# Side-chain substitutions in a minibinder against 2-C-methyl-D-erythritol 2,4-cyclodiphosphate synthase

The target is bacterial 2-C-methyl-D-erythritol 2,4-cyclodiphosphate synthase, an enzyme of isoprenoid precursor biosynthesis. The site is a β-sheet face with adjoining loops and a short helical stretch, against which a 76-residue minibinder lays two helices and their connecting loop.

Target sequence: MAKEVRIGHSFDAHRFRRGRKLILGGVEIPHDKGLAGHSDADAVLHALINAILGAMAEGDIGTHFPDSDPAYKNIASTELLKKVLQIAARKGFKLVNVDVTLVTQQPKLSPHYLGMRKSVAKLCRVAENRISIKAATTEKLGWTGTGKGMAANALVLLSR

Starting binder sequence: NSENLSPGEKAARARRIRELKEEILQLFKFMAANWLAIDDEELGLTDAERAEHQAAFDEADRRVSAKAQEILDLEN

Predicted complex (target, then binder):
């Protein structure tokens, strides 16, 4: 029997910035640059948050956590995800699947896939086999030498 | 209902899902390239050129959503 099923998807991108830690999926990744942004700029969690909100037709991260509100200055993206998951739970939604693709030249992310997957599964309170996180490069997409930023695409499936 | 599929039909479904996932990956790469072009001040893009990249990004985004829905339909 089919439950109500909602799909959400989002793209998030950030420039690299020296002097910041690189946090992805709630995990610090060794690198000489982090991502620019108003929070910890966790591109994985930002894309995930936006995909969840989109699946519920609840706007986006900026709607719920405006940059102008000092309550959210320097807030960890993990706390934002918790708040969004509470909204989803109040509406009766359960998170079924998460599929995240990171697009970047550097750093090499494959040593960190398991750690990010475990971290996100714990945050979402789902089994690890509901979470996929992987990376690809942009080299085949025409222009070169970017290494200037990182993008994340998230697909999520909700049910109620 | 996937419960009624023959072994060959299950194999064809699995192949189509793998193809869709690969197509989505290529669309994500394309989206990232267009976003990077828009964001790169060193390229000196005109407003019209930025709009072309934005339109390409938006179309790819729509195609991702459609292909993701197709995967959902095949799995249910």
């Amino acid at each position: 029997m089919a439950k109500e099923v909602r799909i959400g998807h989002s793209f998030d991108a950030h420039r690299f910035r020296r002097g910041r830690k690189l946090i992805l999926g709630g995990v610090e990744i060794p690198h000489d640059k982090g991502l620019a942004g108003h929070s910890d700029a966790d591109a994985v969690l930002h894309a995930l948050i936006n995909a969840i909100l989109g699946a519920m037709a609840e706007g986006d991260i900026g709607t719920h956590f405006p940059d102008s509100d000092p309550a959210y200055k320097n807030i960890a993206s993990t706390e934002l995800l918790k708040k969004v998951l509470q909204i989803a739970a109040r509406k009766g939604f359960k998170l079924v699947n998460v599929d995240v693709t990171l697009v970047t030249q550097q750093p090499k992310l494959s040593p960190h896939y398991l750690g990010m997957r475990k971290s996100v599964a714990k945050l979402c309170r789902v089994a690890e086999n509901r979470i996929s996180i992987k990376a690809a490069t942009t080299e085949k997409l025409g222009w070169t030498g970017t290494g200037k930023g990182m993008a994340a695409n998230a697909l999520v499936l909700l049910s109620r | 209902n996937s419960e009624n599929l023959s072994p060959g039909e299950k194999a064809a479904r699995a192949r189509r899902i793998r193809e869709l996932k690969e197509e989505i990956l290529q669309l994500f790469k394309f989206m990232a390239a267009n976003w990077l072009a828009i964001d790169d001040e060193e390229l000196g893009l005109t407003d019209a050129e930025r709009a072309e990249h934005q339109a390409a990004f938006d179309e790819a985004d729509r195609r991702v959503s459609a292909k993701a829905q197709e995967i959902l339909d095949l799995e249910n």

All structures and binding effects here come from computation, not experiment. Each mutant is made from the incumbent, the best design so far, and compared with it.

## 1. D39G

D39G, at the end of helix 1, is predicted to boost binding. Glycine gives up the aspartate's salt bridge to target R15 but keeps the backbone hydrogen bond. Binder W35 now contacts R15 too, and L36 forms a backbone hydrogen bond with it, so a closer local fit may outweigh the lost charge pair. D39G is carried forward.

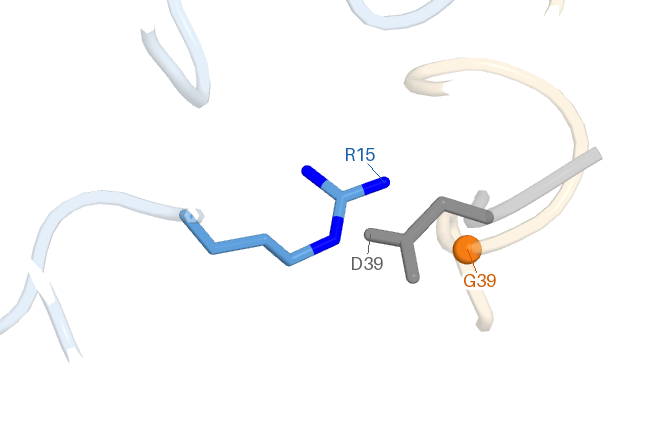
D39G beside target R15, with the old side chain in gray, the new residue in orange and the target in blue. In every panel, a dashed line is a polar contact in that particular model; the text goes by what most predictions agree on, which may be fewer bonds.

## 2. E42W

Predicted affinity decreases with E42W. The loop glutamate forms a salt bridge with target K148, which tryptophan cannot do. That loss is a plausible cause, although the mutant cannot be placed reliably on the target. E42 stays.

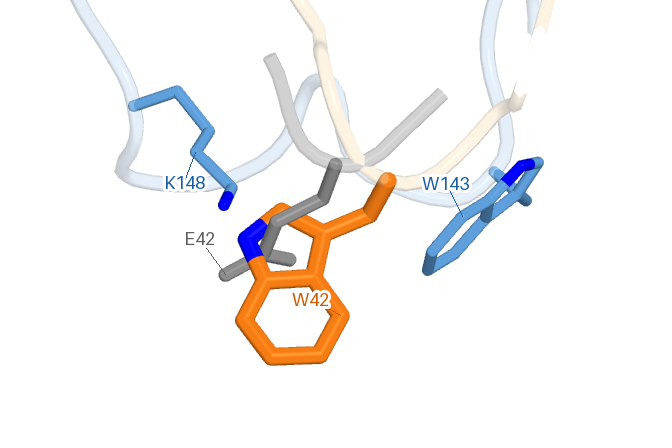
E42W with target W143 and K148.

## 3. A37Q/G39Y/E42Q

A37Q/G39Y/E42Q is predicted to bind far worse. In the incumbent, A37 grazes target T144, the G39 backbone bonds to target R15, and E42 pairs with target K148. The mutant has no dependable binding geometry. Added bulk or lost charge could be responsible, and all three substitutions are dropped.

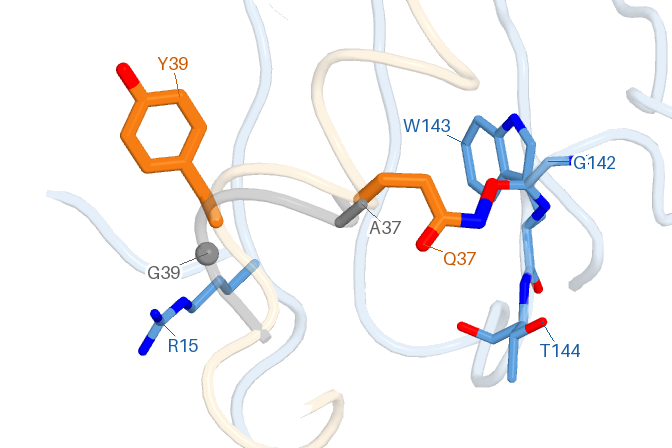
A37Q/G39Y near target R15, G142, W143 and T144.

## 4. F30M

F30M leaves predicted affinity about the same. Phenylalanine at this helix 1 position has no consistent partner, whereas methionine reaches target L141, and binder A37 and H53 gain contact with target W143. These additions bring no evident benefit, and the incumbent stands.

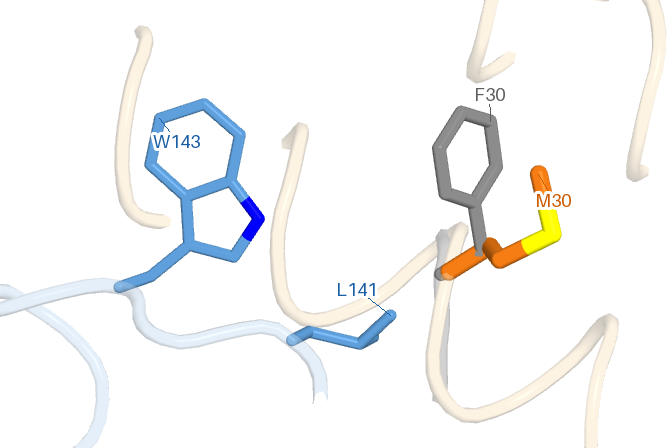
F30M with target L141 and W143.

## 5. F30R

The F30R mutant is predicted to bind about as well as the incumbent. Arginine only brushes target L141, adding little to the loosely engaged phenylalanine. Tolerance of a charge suggests that the position lies at the exposed rim. F30 is retained.

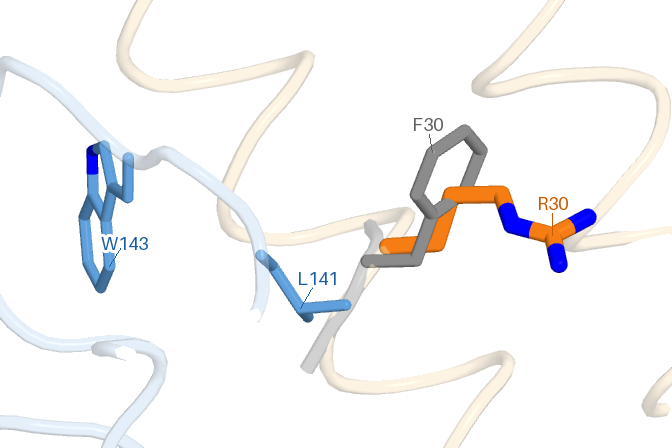
F30R beside target L141 and W143.

## 6. F28W

Predicted affinity increases greatly with F28W in helix 1. Phenylalanine rests on target H9, T101, N153 and L155, while tryptophan contacts T101, N153 and A154. Around it, binder K21 reaches target L155, binder L25 meets target T101, and S65 replaces D61 as the hydrogen-bond partner of target H9. The larger ring may seat both helices better on the sheet. This mutant becomes the incumbent.

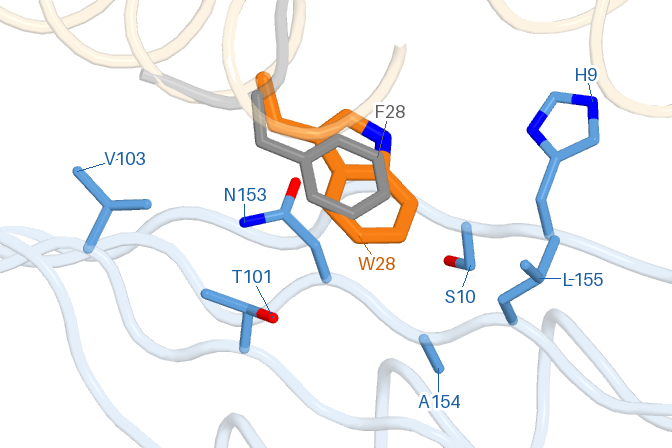
F28W among target H9, T101, N153, A154 and L155.

## 7. S65Q

S65Q, in helix 2, makes little difference to predicted binding. Serine hydrogen-bonds to target H9, and the longer glutamine lies against that histidine instead, apparently an even trade. S65 stays.

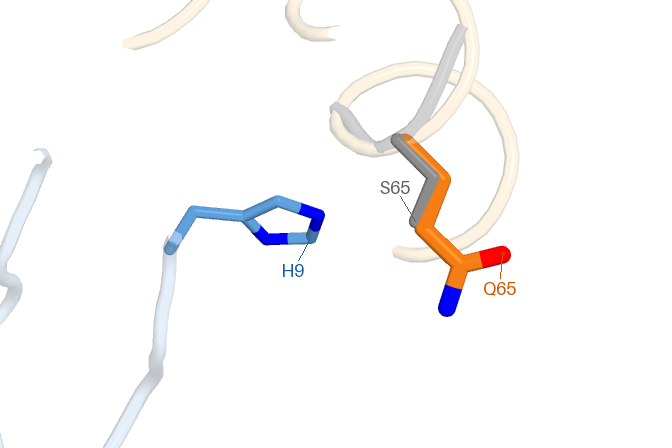
S65Q next to target H9.

## 8. G39S

G39S is predicted to diminish binding sharply. The incumbent's glycine now only skims target R15, whereas serine hydrogen-bonds to it through both backbone and side chain. However, binder K21, L25 and L43 lose their respective contacts with target L155, T101 and T144. Since glycine also outperforms aspartate, a side chain here may shift the binder at a cost that local bonds cannot repay. G39 is kept.

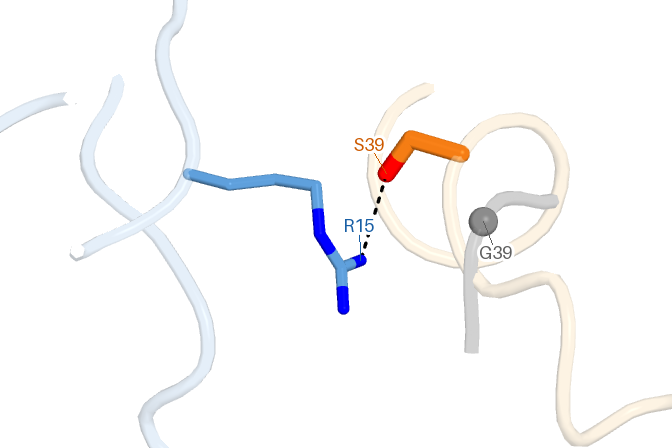
G39S beside target R15.

## 9. W35K

With W35K, the binder is predicted to bind much worse. The helix 1 tryptophan spreads across target F11, A13, H14 and R15, while lysine reaches only F11 and A13. Packing by binder K21, L25 and I71 is also lost. A narrow, charged chain probably covers this patch poorly and may be repelled by R15. W35 remains.

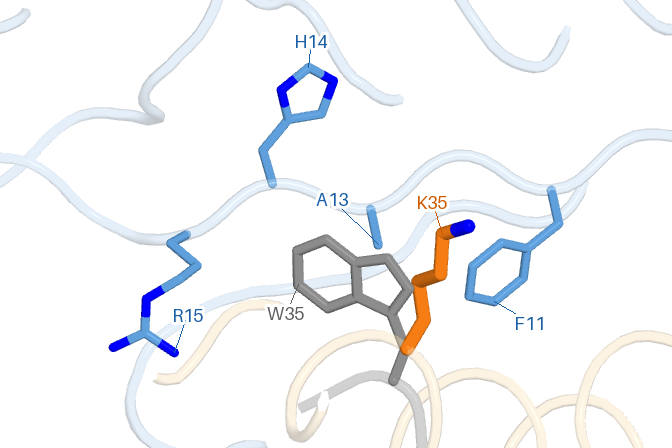
W35K with target F11, A13, H14 and R15.

## 10. F30Y/N34D/L36Y

Predicted affinity decreases steeply for F30Y/N34D/L36Y, all in helix 1. Position 30 still meets target L141, and position 34 loses a faint contact with target W143. L36 has a backbone hydrogen bond to target R15 and touches T146 and G149; tyrosine instead lies against target W143, K148 and G149, bonding to the G149 backbone. No single substitution can be blamed from this mutant, and none is kept.

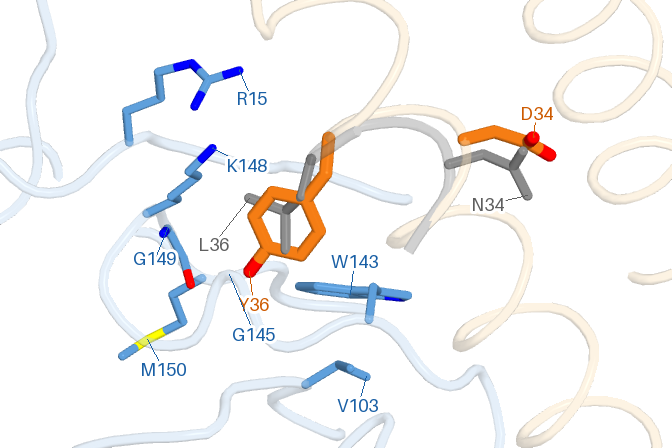
N34D/L36Y near target R15, W143, K148 and G149.

## 11. L36Y

L36Y alone is predicted to diminish binding. Tyrosine hydrogen-bonds to the backbone of target V103 and G149, but leucine's backbone bond to target R15 disappears. Accommodating the ring may displace the helix end. The decline is smaller than in mutant 10, suggesting that the other substitutions there add a cost. L36 stays.

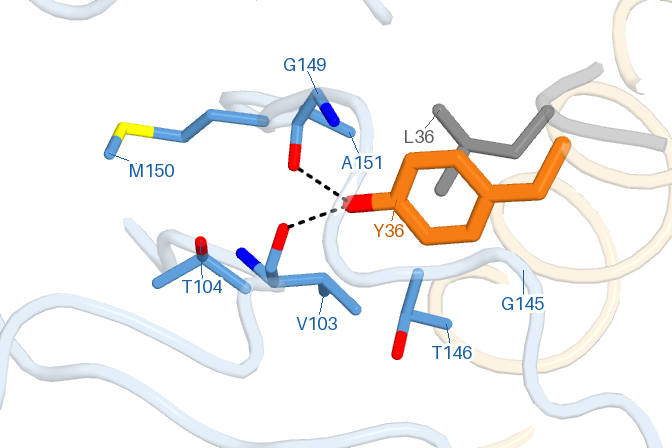
L36Y among target V103, G145, T146 and G149.

## 12. E75I

The E75I mutant is predicted to bind better. Near the end of helix 2, glutamate lies against target L157, and isoleucine contacts both L157 and V5. A branched hydrocarbon likely suits this nonpolar pair better than a carboxylate, which prefers water. E75I joins the incumbent.

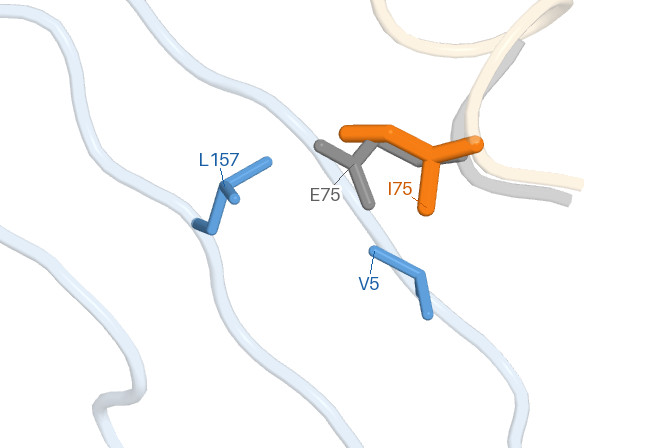
E75I with target V5 and L157.

## 13. K21L/K29L/I75L

K21L/K29L/I75L is predicted to diminish binding severely. In the incumbent, K21 forms a salt bridge with target D99 and leans on L155, K29 touches target V103, and I75 meets target V5 and L157. The mutant's placement is too uncertain to assign contacts. Losing the lysine charges may matter, but the effects cannot be separated. The incumbent is unchanged.

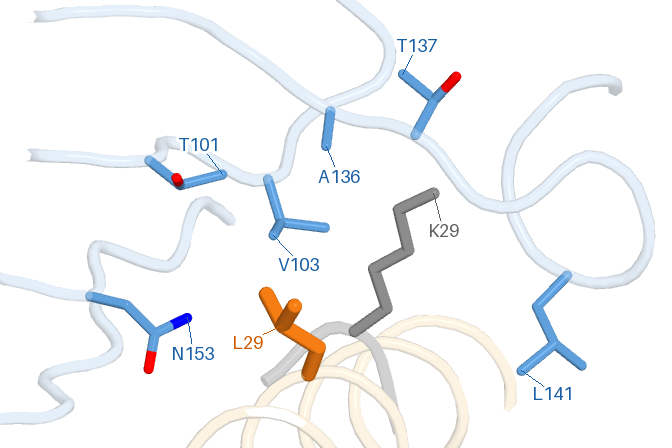
K29L near target T101, V103, T137 and L141.

## 14. F30I

Predicted binding holds roughly steady with F30I. Phenylalanine lightly touches target L141 and W143, and isoleucine only grazes L141. Like methionine and arginine, it points to a peripheral role for position 30. The substitution is not adopted.

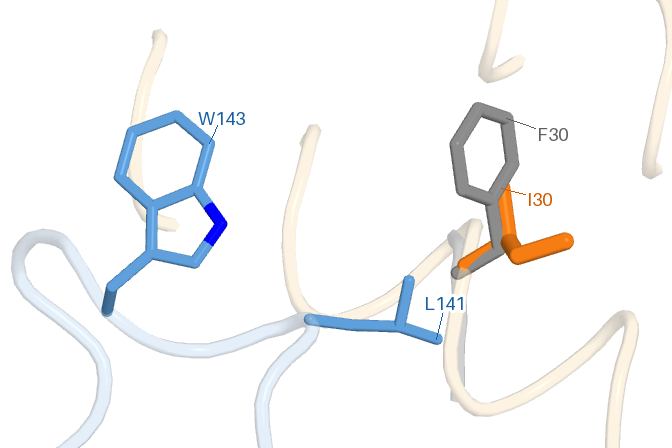
F30I beside target L141 and W143.

## 15. A32L/A33V/I75L

Predicted affinity increases with A32L/A33V/I75L. L32 keeps alanine's contacts with target F11 and V103 and extends to M150 and A151. V33 meets the same target residues as before, T138, L141 and W143, while L75 holds target L157 but loses V5. Binder K29 also gains a hydrogen bond to the target T137 backbone. Better filling at position 32 is a plausible explanation, though no mutant isolates it. All three are carried forward.

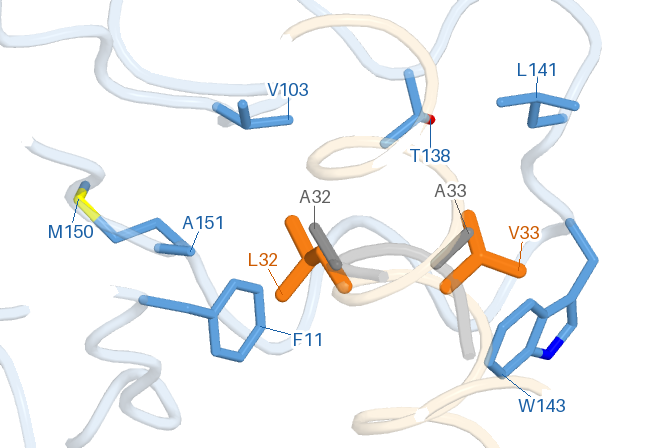
A32L/A33V among target F11, V103, L141, W143, M150 and A151.

## 16. F30Y/D40M/V64I

The F30Y/D40M/V64I mutant is predicted to bind far worse. In the incumbent, F30 skims target L141, loop residue D40 rests on target W143 and pairs with K148, and V64 in helix 2 contacts target H9. No trustworthy complex emerges for the mutant. Removing an acidic partner of K148 echoes mutants 2 and 3, but the other substitutions could contribute. None is retained.

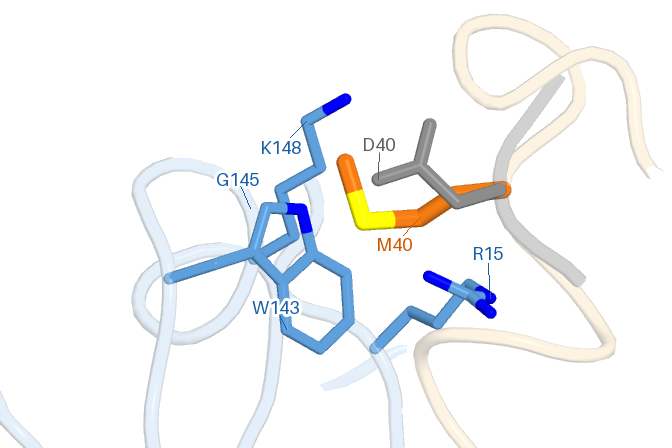
D40M, with the mutant laid onto the incumbent's pose, near target R15, W143, G145 and K148.

## The best design

Mutant 15 is the best overall. It carries F28W/A32L/A33V/D39G/E75L, has a confidently modelled interface, and is predicted to bind far better than the start.

Final binder sequence: NSENLSPGEKAARARRIRELKEEILQLWKFMLVNWLAIGDEELGLTDAERAEHQAAFDEADRRVSAKAQEILDLLN

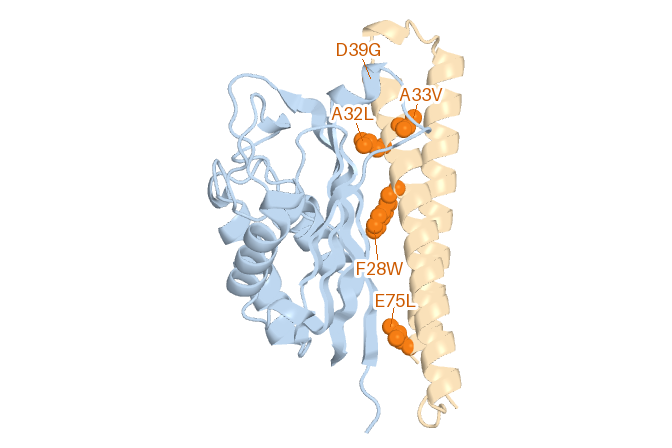
The whole final complex, with the target pale blue, the binder pale orange and side chains that differ from the start as orange spheres.

## What this target wants from a binder

The predictions favor large nonpolar side chains along helix 1: W28 over target N153, A154 and L155, and W35 across target F11, A13, H14 and R15. Between them, L32 reaches into the sheet and V33 meets the target loop, though these are supported only jointly with L75. Helix 2 covers target H9 with V64 and S65, and target I7 with A68, I71 and L72. Its position 75 does better with an aliphatic residue than with glutamate beside target L157.

Complementary charges surround this core. Binder D40 and E42 pair with target K148, binder K21 with target D99, and binder K29 with target E139. Every mutant removing any of these is predicted to bind worse, although only E42 is changed alone.

Position 30 tolerates varied side chains, and position 65 accepts glutamine. The predictions argue against lysine at 35, tyrosine in place of L36, and a side chain in place of G39, even where the replacement adds hydrogen bonds.